# An antibody Fv against cytochrome c oxidase assembly factor 6

A helical tryptophan, met by the antibody's CDR-H3 loop, was the landmark of this site on cytochrome c oxidase assembly factor 6 from Cryptococcaceae. All structures and binding outcomes described here were computed, and none was measured.

Target sequence: MFGFGSSSSSQPEIEKPAPSREERKACWNSRDIYFGCLDKNKVLQAGDEVRRDTKGNVVPGGVCSTERMGYESNCAKAWVDYFNKRRTLELRRLATIEAAENSGNKDAAEAWRSVGGASKP

Starting Fv: VH: QVQLVQSGAEVKKPGASVKVSCKASGYSFDIDGANWMRQAPGQGLEWMGWIDDDENIITYADKFQGRVTFTLDTSISTAYMELSRLRSDDTAVYYCARLWLSYSIPGIIAIWGQGTLVTVSS VL: DVVMTQSPLSLPVTLGQPASISCRSSQSLPNVPASDFLHWYLQKPGQSPQLLIYEASNRFSGVPDRFSGSGSGTDFTLKISRVEAEDVGVYYCMQDRVNLRTFGQGTKLEIK

The predicted pose of the binder on its target:
Amino acid sequence: MFGFGSSSSSQPEIEKPAPSREERKACWNSRDIYFGCLDKNKVLQAGDEVRRDTKGNVVPGGVCSTERMGYESNCAKAWVDYFNKRRTLELRRLATIEAAENSGNKDAAEAWRSVGGASKP
Amino acid sequence: QVQLVQSGAEVKKPGASVKVSCKASGYSFDIDGANWMRQAPGQGLEWMGWIDDDENIITYADKFQGRVTFTLDTSISTAYMELSRLRSDDTAVYYCARLWLSYSIPGIIAIWGQGTLVTVSS
Amino acid sequence: DVVMTQSPLSLPVTLGQPASISCRSSQSLPNVPASDFLHWYLQKPGQSPQLLIYEASNRFSGVPDRFSGSGSGTDFTLKISRVEAEDVGVYYCMQDRVNLRTFGQGTKLEIK
């Protein structure tokens, strides 16, 4: 075990089960379909497109519902939560950059650009 | 267990290119892509970008866009990073790394190569 | 302006005493990293970095329980309850939100 309290060896073996390559591919493809639908419909945060009645039950007619069901069935919950958070952060970063540029605040725009951005997968 | 073994140290002149290799071995995980970092002498870590082996999707950090190229040869489980138009401030140790993945962990850089020193001097 | 700012940059510690390292994402950013995207690494002298803490507070396999991580929003802390000689090295925080990765500038821990 490389690191603490061990003789020199390679990094510790990862013991938790991992999704297979096929499972990861299905998850990423269904994510891209769902996020593409959200983009076309101008939905900024995944989940905002879900319609609920006064009791909190999902009701029919929400945009992207078929795509969301595919995405959530193909990806483990931790992966869904992770990708949704990353999309929200990137979209907010881009919106903040645009607002700063429109107001002429180049220092703020550059600061937000330096936080980082994702290229499309 | 998974190991990443990088190519040996290189000395280059300004304006040249360098290509660093990173070979994965072991049965704990398939190579899932490669992250590249560098570390100038006495300085901190800097992420250069990432290549995904399933879809050949490549992300370059903005600083390196246009000068760096990532490639994979999956037949020999080897990732490559090529940096062109080298300058003296490109002198650094270059690291490859891959992700730790599980159903509860979407991917965290955890498995690093030993590093490759690239010295750029005139 | 540094995106991930660590404090202190140099940390001399007496063996057996506690140590605390701060990591702060760059200022005034309302959408700064959630704890799910913040990780800590140790680079021991002459070695490659190794993962210590993932997702702000979870110890990686083989990491002793004297290491702990905490924080949320913009402010994160790594603590060592009792520093040992093998803890010497440079500690980095790193965020991986938005498919980009940014390291702090590092904190060098030394035994005084």

Numbering runs sequentially along each chain, without an antibody scheme. Binder residues carry the prefix VH or VL, and unprefixed residues belong to the target.

In the starting model, CDR-H3 lay against that tryptophan, W79, and heavy-chain aspartates paired with R21 and R24. The light-chain loops reached K85, R86, L89, W112 and V115, while the VL framework enclosed F4. Each mutant was made from, and compared with, the best design so far, called the incumbent.

## CDR-H3 and CDR-L3

VH W100F + VL N99E ranked far worse than the starting design. VH W100 had only grazed K16, and VL N99 had hydrogen-bonded to R86. Glutamate might seem a natural partner for that arginine, but the mutant could not be placed reliably on the target, and the old contacts did not explain so large a drop.

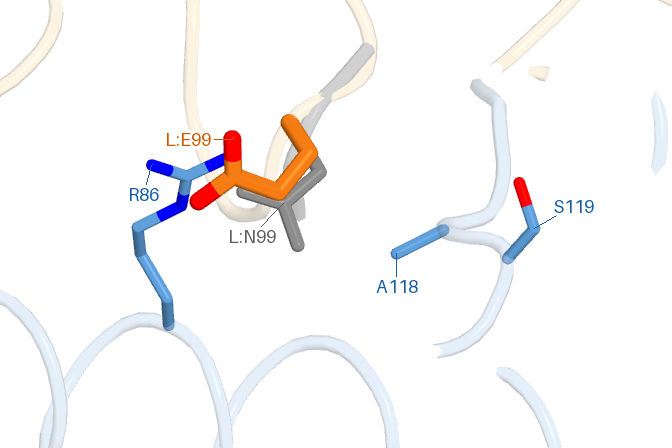
VL N99E laid onto the incumbent's pose near R86, A118 and S119, with the old side chain gray, the new one orange and target residues blue. These views use one predicted model apiece and draw its polar contacts as dashes; the text follows the consensus of the predictions, so the two can differ.

VH S102I + VH Y103G was predicted to diminish binding sharply. Both original residues had made backbone hydrogen bonds to W79. The serine also touched K16, while the tyrosine lay across P17, A18, P19 and A76 and hydrogen-bonded to E23 and the P17 backbone. No dependable pose emerged. Glycine would give up the ring's contacts and isoleucine might crowd the loop, so either could have been responsible.

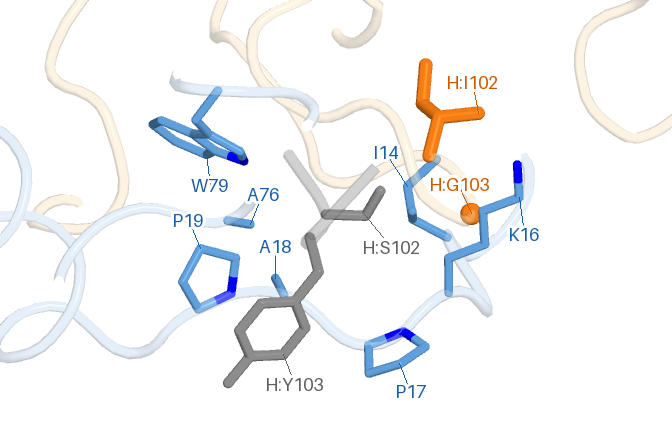
VH S102I + VH Y103G on the incumbent's pose, with K16, P17, P19, A76 and W79.

VH S102T + VH P106F also ranked far worse. VH P106 had rested against W79 and Y82, and the mutant's placement was uncertain. Proline both stiffens a loop and fits compactly against aromatic rings, a role that phenylalanine may have been unable to fill. Threonine kept the serine's hydroxyl, although its added branch could also have contributed.

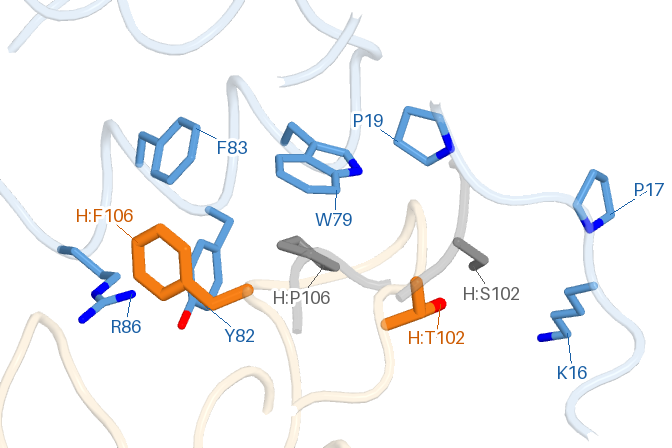
VH S102T + VH P106F on the incumbent's pose, with K16, W79, Y82 and F83.

VH Y103M + VL R97W ranked worse. Methionine could not reproduce the tyrosine's hydrogen bond to E23, and a rigid indole replaced the flexible arginine that had touched V115. Without a trustworthy pose, the new contacts remained unknown.

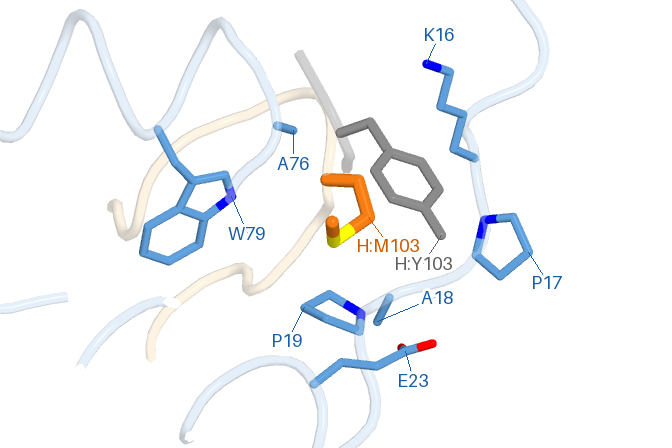
VH Y103M with P17, P19, E23, A76 and W79.

## CDR-L1 and neighbouring loops

With VH A110F + VL V32L, predicted binding diminished greatly, leaving the starting design as the incumbent. VH A110 had made no lasting target contact, and VL V32 had only brushed L89. The mutant had no reliable placement. The larger side chains may have disturbed the antibody's own loops, but the target contacts offered no explanation.

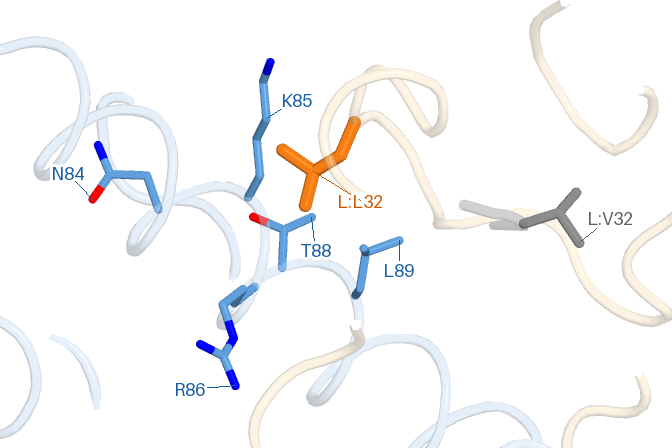
VL V32L on the incumbent's pose, near K85, T88 and L89.

VL Q27F + VL N31E ranked better and became the incumbent. Where glutamine had lacked a steady partner, phenylalanine met the hydrophobic side chains of L89, W112 and V115. The asparagine had skimmed R92 and W112, whereas glutamate formed a salt bridge with R92. Both changes suited their surroundings, so neither could take sole credit. The pose also shifted: VH P106 reached A78 and VL V32 reached T88, while VH Y103 left P17 and VH D54 lost its bridge to R21.

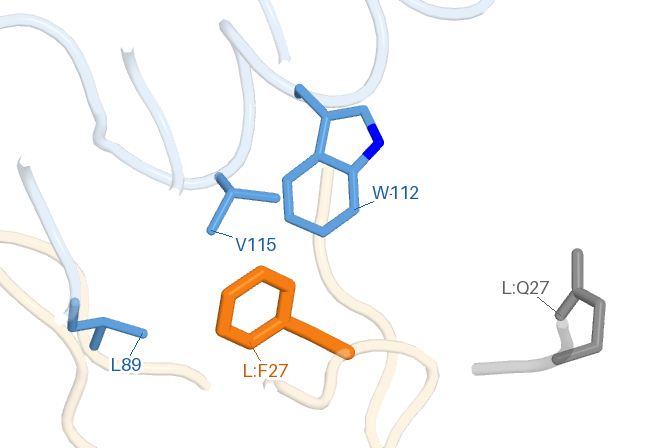
VL Q27F with L89, W112 and V115, the old binder laid onto the new pose.

VH S102W + VL S61G ranked far worse than this new incumbent. VH S102 had still held its backbone hydrogen bond to W79, while VL S61 had made only glancing contact with Q11 and P12. The complex could not be modelled with confidence. Tryptophan may have distorted CDR-H3, though a cost from the glycine could not be excluded.

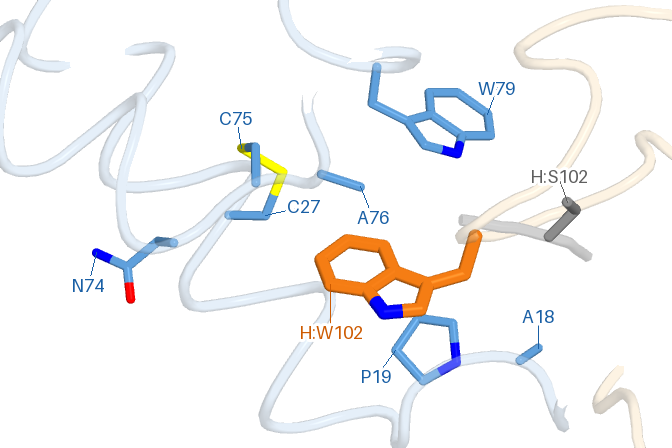
VH S102W with A18, P19, A76 and W79.

VL F27Q + VL E31G was predicted to diminish binding severely. It removed both the ring beside L89, W112 and V115 and the charge paired with R92, and left no convincing pose. This supported the importance of the two CDR-L1 contacts without separating their contributions.

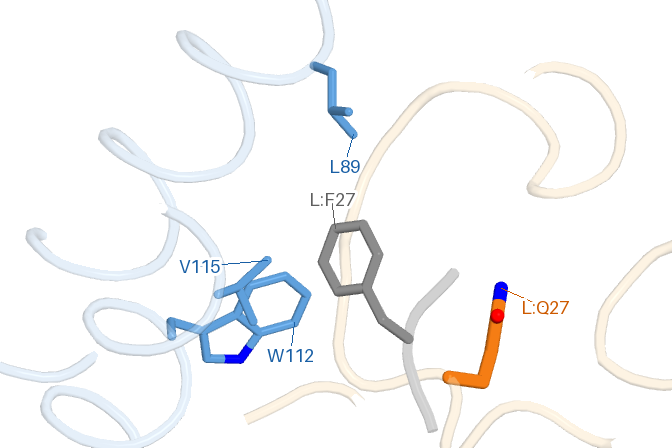
VL F27Q on the incumbent's pose, with L89, W112 and V115.

## CDR-L3 and the surrounding loops

VH D30W + VL R101D ranked far worse. In the incumbent, VH D30 formed a salt bridge with R21, and VL R101 sat near the like charge of R86. Reversing that charge could have relieved repulsion, but the mutant's position on the target was unresolved. Losing the R21 bridge may have outweighed any relief, or the antibody may have needed its arginine structurally.

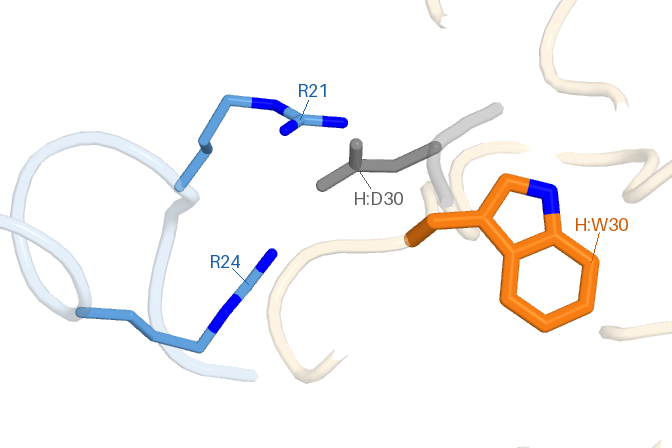
VH D30W on the incumbent's pose, beside R21 and R24.

For VH S102F + VL L100Q, the ranking was again far worse. The serine bonded through its backbone to W79 became a bulky aromatic residue, and the leucine against V115 became polar. No reliable pose was available to distinguish an altered CDR-H3 shape from a weakened hydrophobic contact.

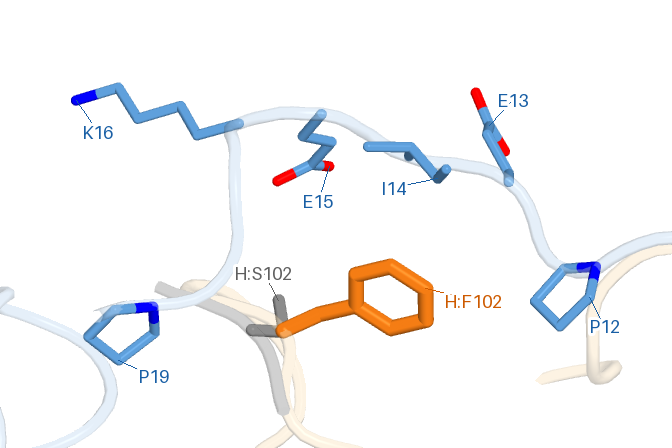
VH S102F with I14, E15, K16 and P19.

VL A34L + VL R97L was predicted to boost binding, and both mutations were carried forward. VL L34 lightly touched L89, where alanine had made no consistent contact. VL L97 lay against L89 as the arginine had, and an uncharged, hydrophobic side chain plausibly suited that leucine on an otherwise basic helix. Nearby packing also changed: VL L29 gained R93, VL V32 moved from T88 to R92, and VL F37 exchanged R86 for K85.

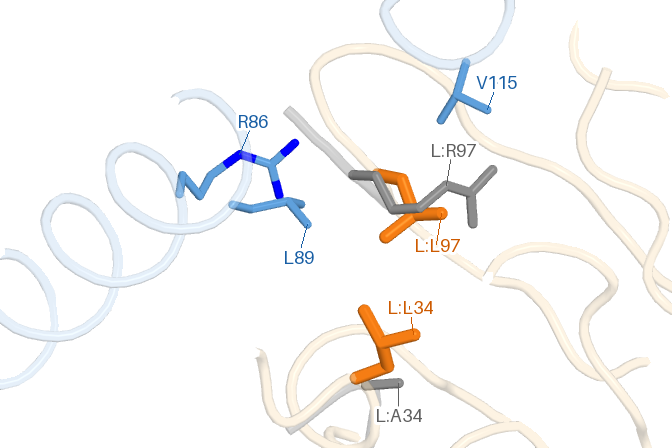
VL A34L + VL R97L with R86, L89 and V115.

## CDR-H2 and the central loops

VH E55I + VH T59H ranked worse. The glutamate had lain against W28, hydrogen-bonded to it and formed a salt bridge with R31. Isoleucine retained only the packing, and the bridge from VH D53 to R21 also disappeared. Histidine replaced a faint S119 contact with packing along G117 to S119 and a hydrogen bond to the A118 backbone, apparently too little to compensate.

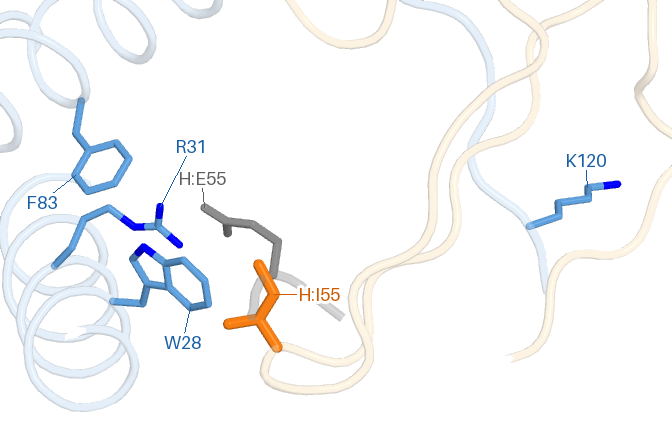
VH E55I with W28, R31, F83 and K120.

VH S102G + VL F37N greatly diminished predicted binding. VH S102 by then only skimmed A18, P19 and W79, and glycine kept just the light W79 contact. VL F37 had covered K85 and L89, whereas asparagine scarcely reached K85, and VL L29 came away from R92 and R93. Lost packing along this helix was a plausible cause, though glycine may also have loosened CDR-H3.

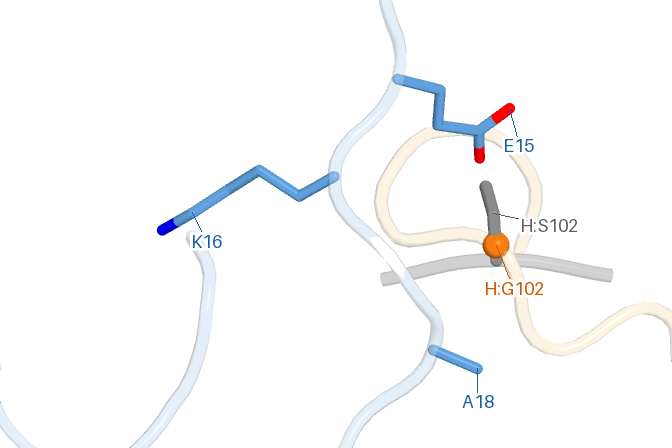
VH S102G with E15, K16 and A18.

VH E55Y + VH I58T ranked worse than the incumbent. Like isoleucine, tyrosine stayed against W28 but gave up the hydrogen bond and the R31 bridge, and VH D53 again lost R21. VH position 58 remained marginal, near S119. New light-chain contacts with R86 and P12 did not make up the difference. Together, the two VH E55 mutants suggested that packing alone could not replace the carboxylate.

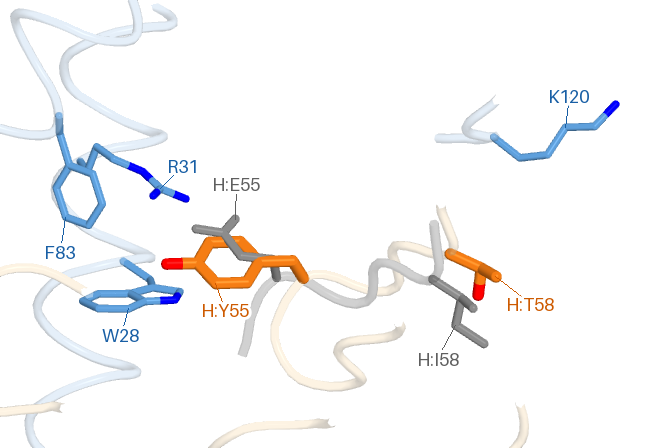
VH E55Y + VH I58T with W28, R31, F83 and K120.

## CDR-H3 and CDR-L1

VH L101Y + VL E31Y was predicted to diminish binding. The heavy-chain tyrosine settled against R24 and W79, where the incumbent's leucine had merely grazed A18. The light-chain tyrosine, however, lost the salt bridge and most of the contact with R92. CDR-H2 also traded bridges to R24 and R31 for others to K25 and K120. The disrupted arginine pairings may have cost more than the new packing returned.

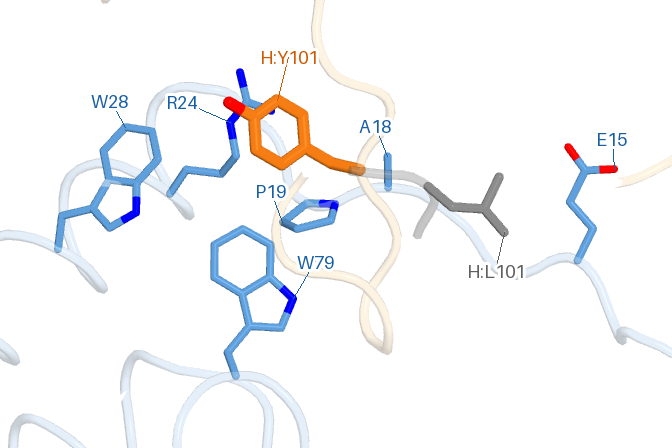
VH L101Y with A18, R24, W28 and W79.

VH W100S + VH Y103R ranked better and became the incumbent. The tryptophan had held no stable target contact, and serine just reached W79. Arginine preserved the tyrosine's packing with P19 and A76, extended it to K16, hydrogen-bonded to the P17 backbone and formed a salt bridge with E23. Its long stem and charged tip seemed well matched to this patch, although the serine may have helped too. Further bridges appeared from VH D32 to R21 and from VL E55 to K85.

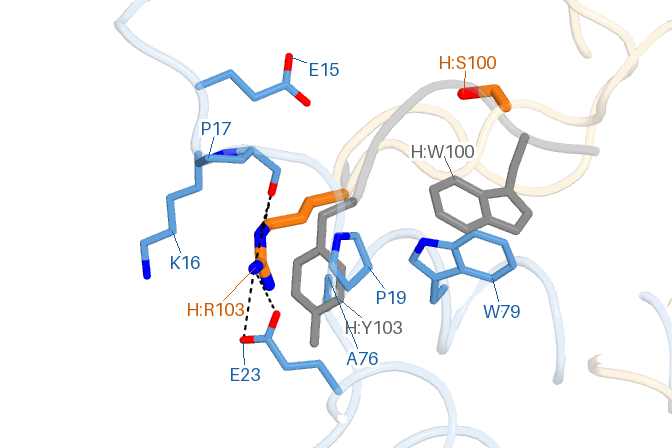
VH W100S + VH Y103R with K16, P17, P19, E23, A76 and W79.

VL F27Q + VL E31G, repeated on this incumbent, ranked worse. Glutamine kept W112 but lost V115, and glycine left R92 without its salt bridge. The backbone hydrogen bond from VL S28 to W112 and the bridge from VH D32 to R21 also went. The penalty was milder than before, perhaps because the intervening mutations supported the rest of the interface.

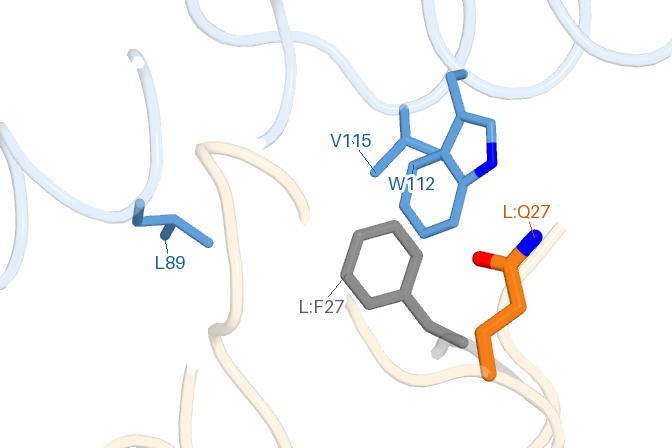
VL F27Q with L89, W112 and V115.

## The whole interface

The best design carried VH W100S + VH Y103R + VL Q27F + VL N31E + VL A34L + VL R97L. It ranked far better than the start, and its interface was predicted with confidence.

Final Fv: VH: QVQLVQSGAEVKKPGASVKVSCKASGYSFDIDGANWMRQAPGQGLEWMGWIDDDENIITYADKFQGRVTFTLDTSISTAYMELSRLRSDDTAVYYCARLSLSRSIPGIIAIWGQGTLVTVSS VL: DVVMTQSPLSLPVTLGQPASISCRSSFSLPEVPLSDFLHWYLQKPGQSPQLLIYEASNRFSGVPDRFSGSGSGTDFTLKISRVEAEDVGVYYCMQDLVNLRTFGQGTKLEIK

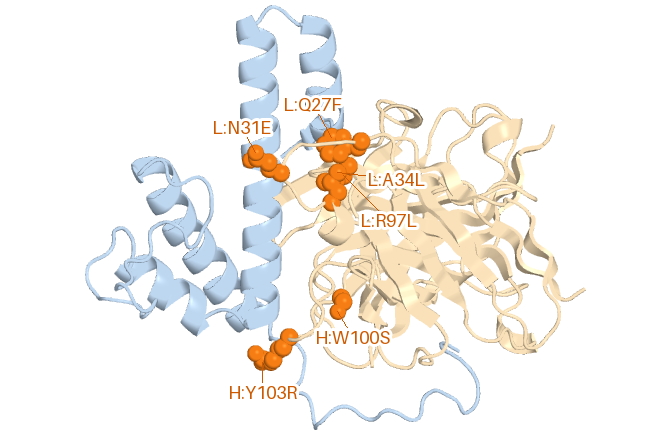
The final complex, with the target pale blue, the binder pale orange and side chains that differ from the start as orange spheres.

The predictions favored acidic side chains facing the target's basic residues: VH D32 at R21 and R24, VH D54 at R24, VH E55 at R31, VL E31 at R92, VL D36 and VL E55 at K85, and VL D96 at R86. At the acidic E23, they favored the long, positive VH R103, tested together with a small VH S100.

Hydrophobic contacts carried much of the rest. The preferred arrangement placed an aromatic VL F27 against W112 and V115, an aromatic VL F37 and aliphatic neighbours around L89, and VH L101 and a compact VH P106 against W79. The VL framework pocket around F4 persisted but was never mutated.

The predictions argued against removing the carboxylates at VH E55 or VL E31, making the light chain's hydrophobic contacts polar, or adding bulk at the expense of a salt bridge. They also favored keeping serine at VH position 102, where every replacement, larger or smaller, ranked far worse, although each came with a second mutation.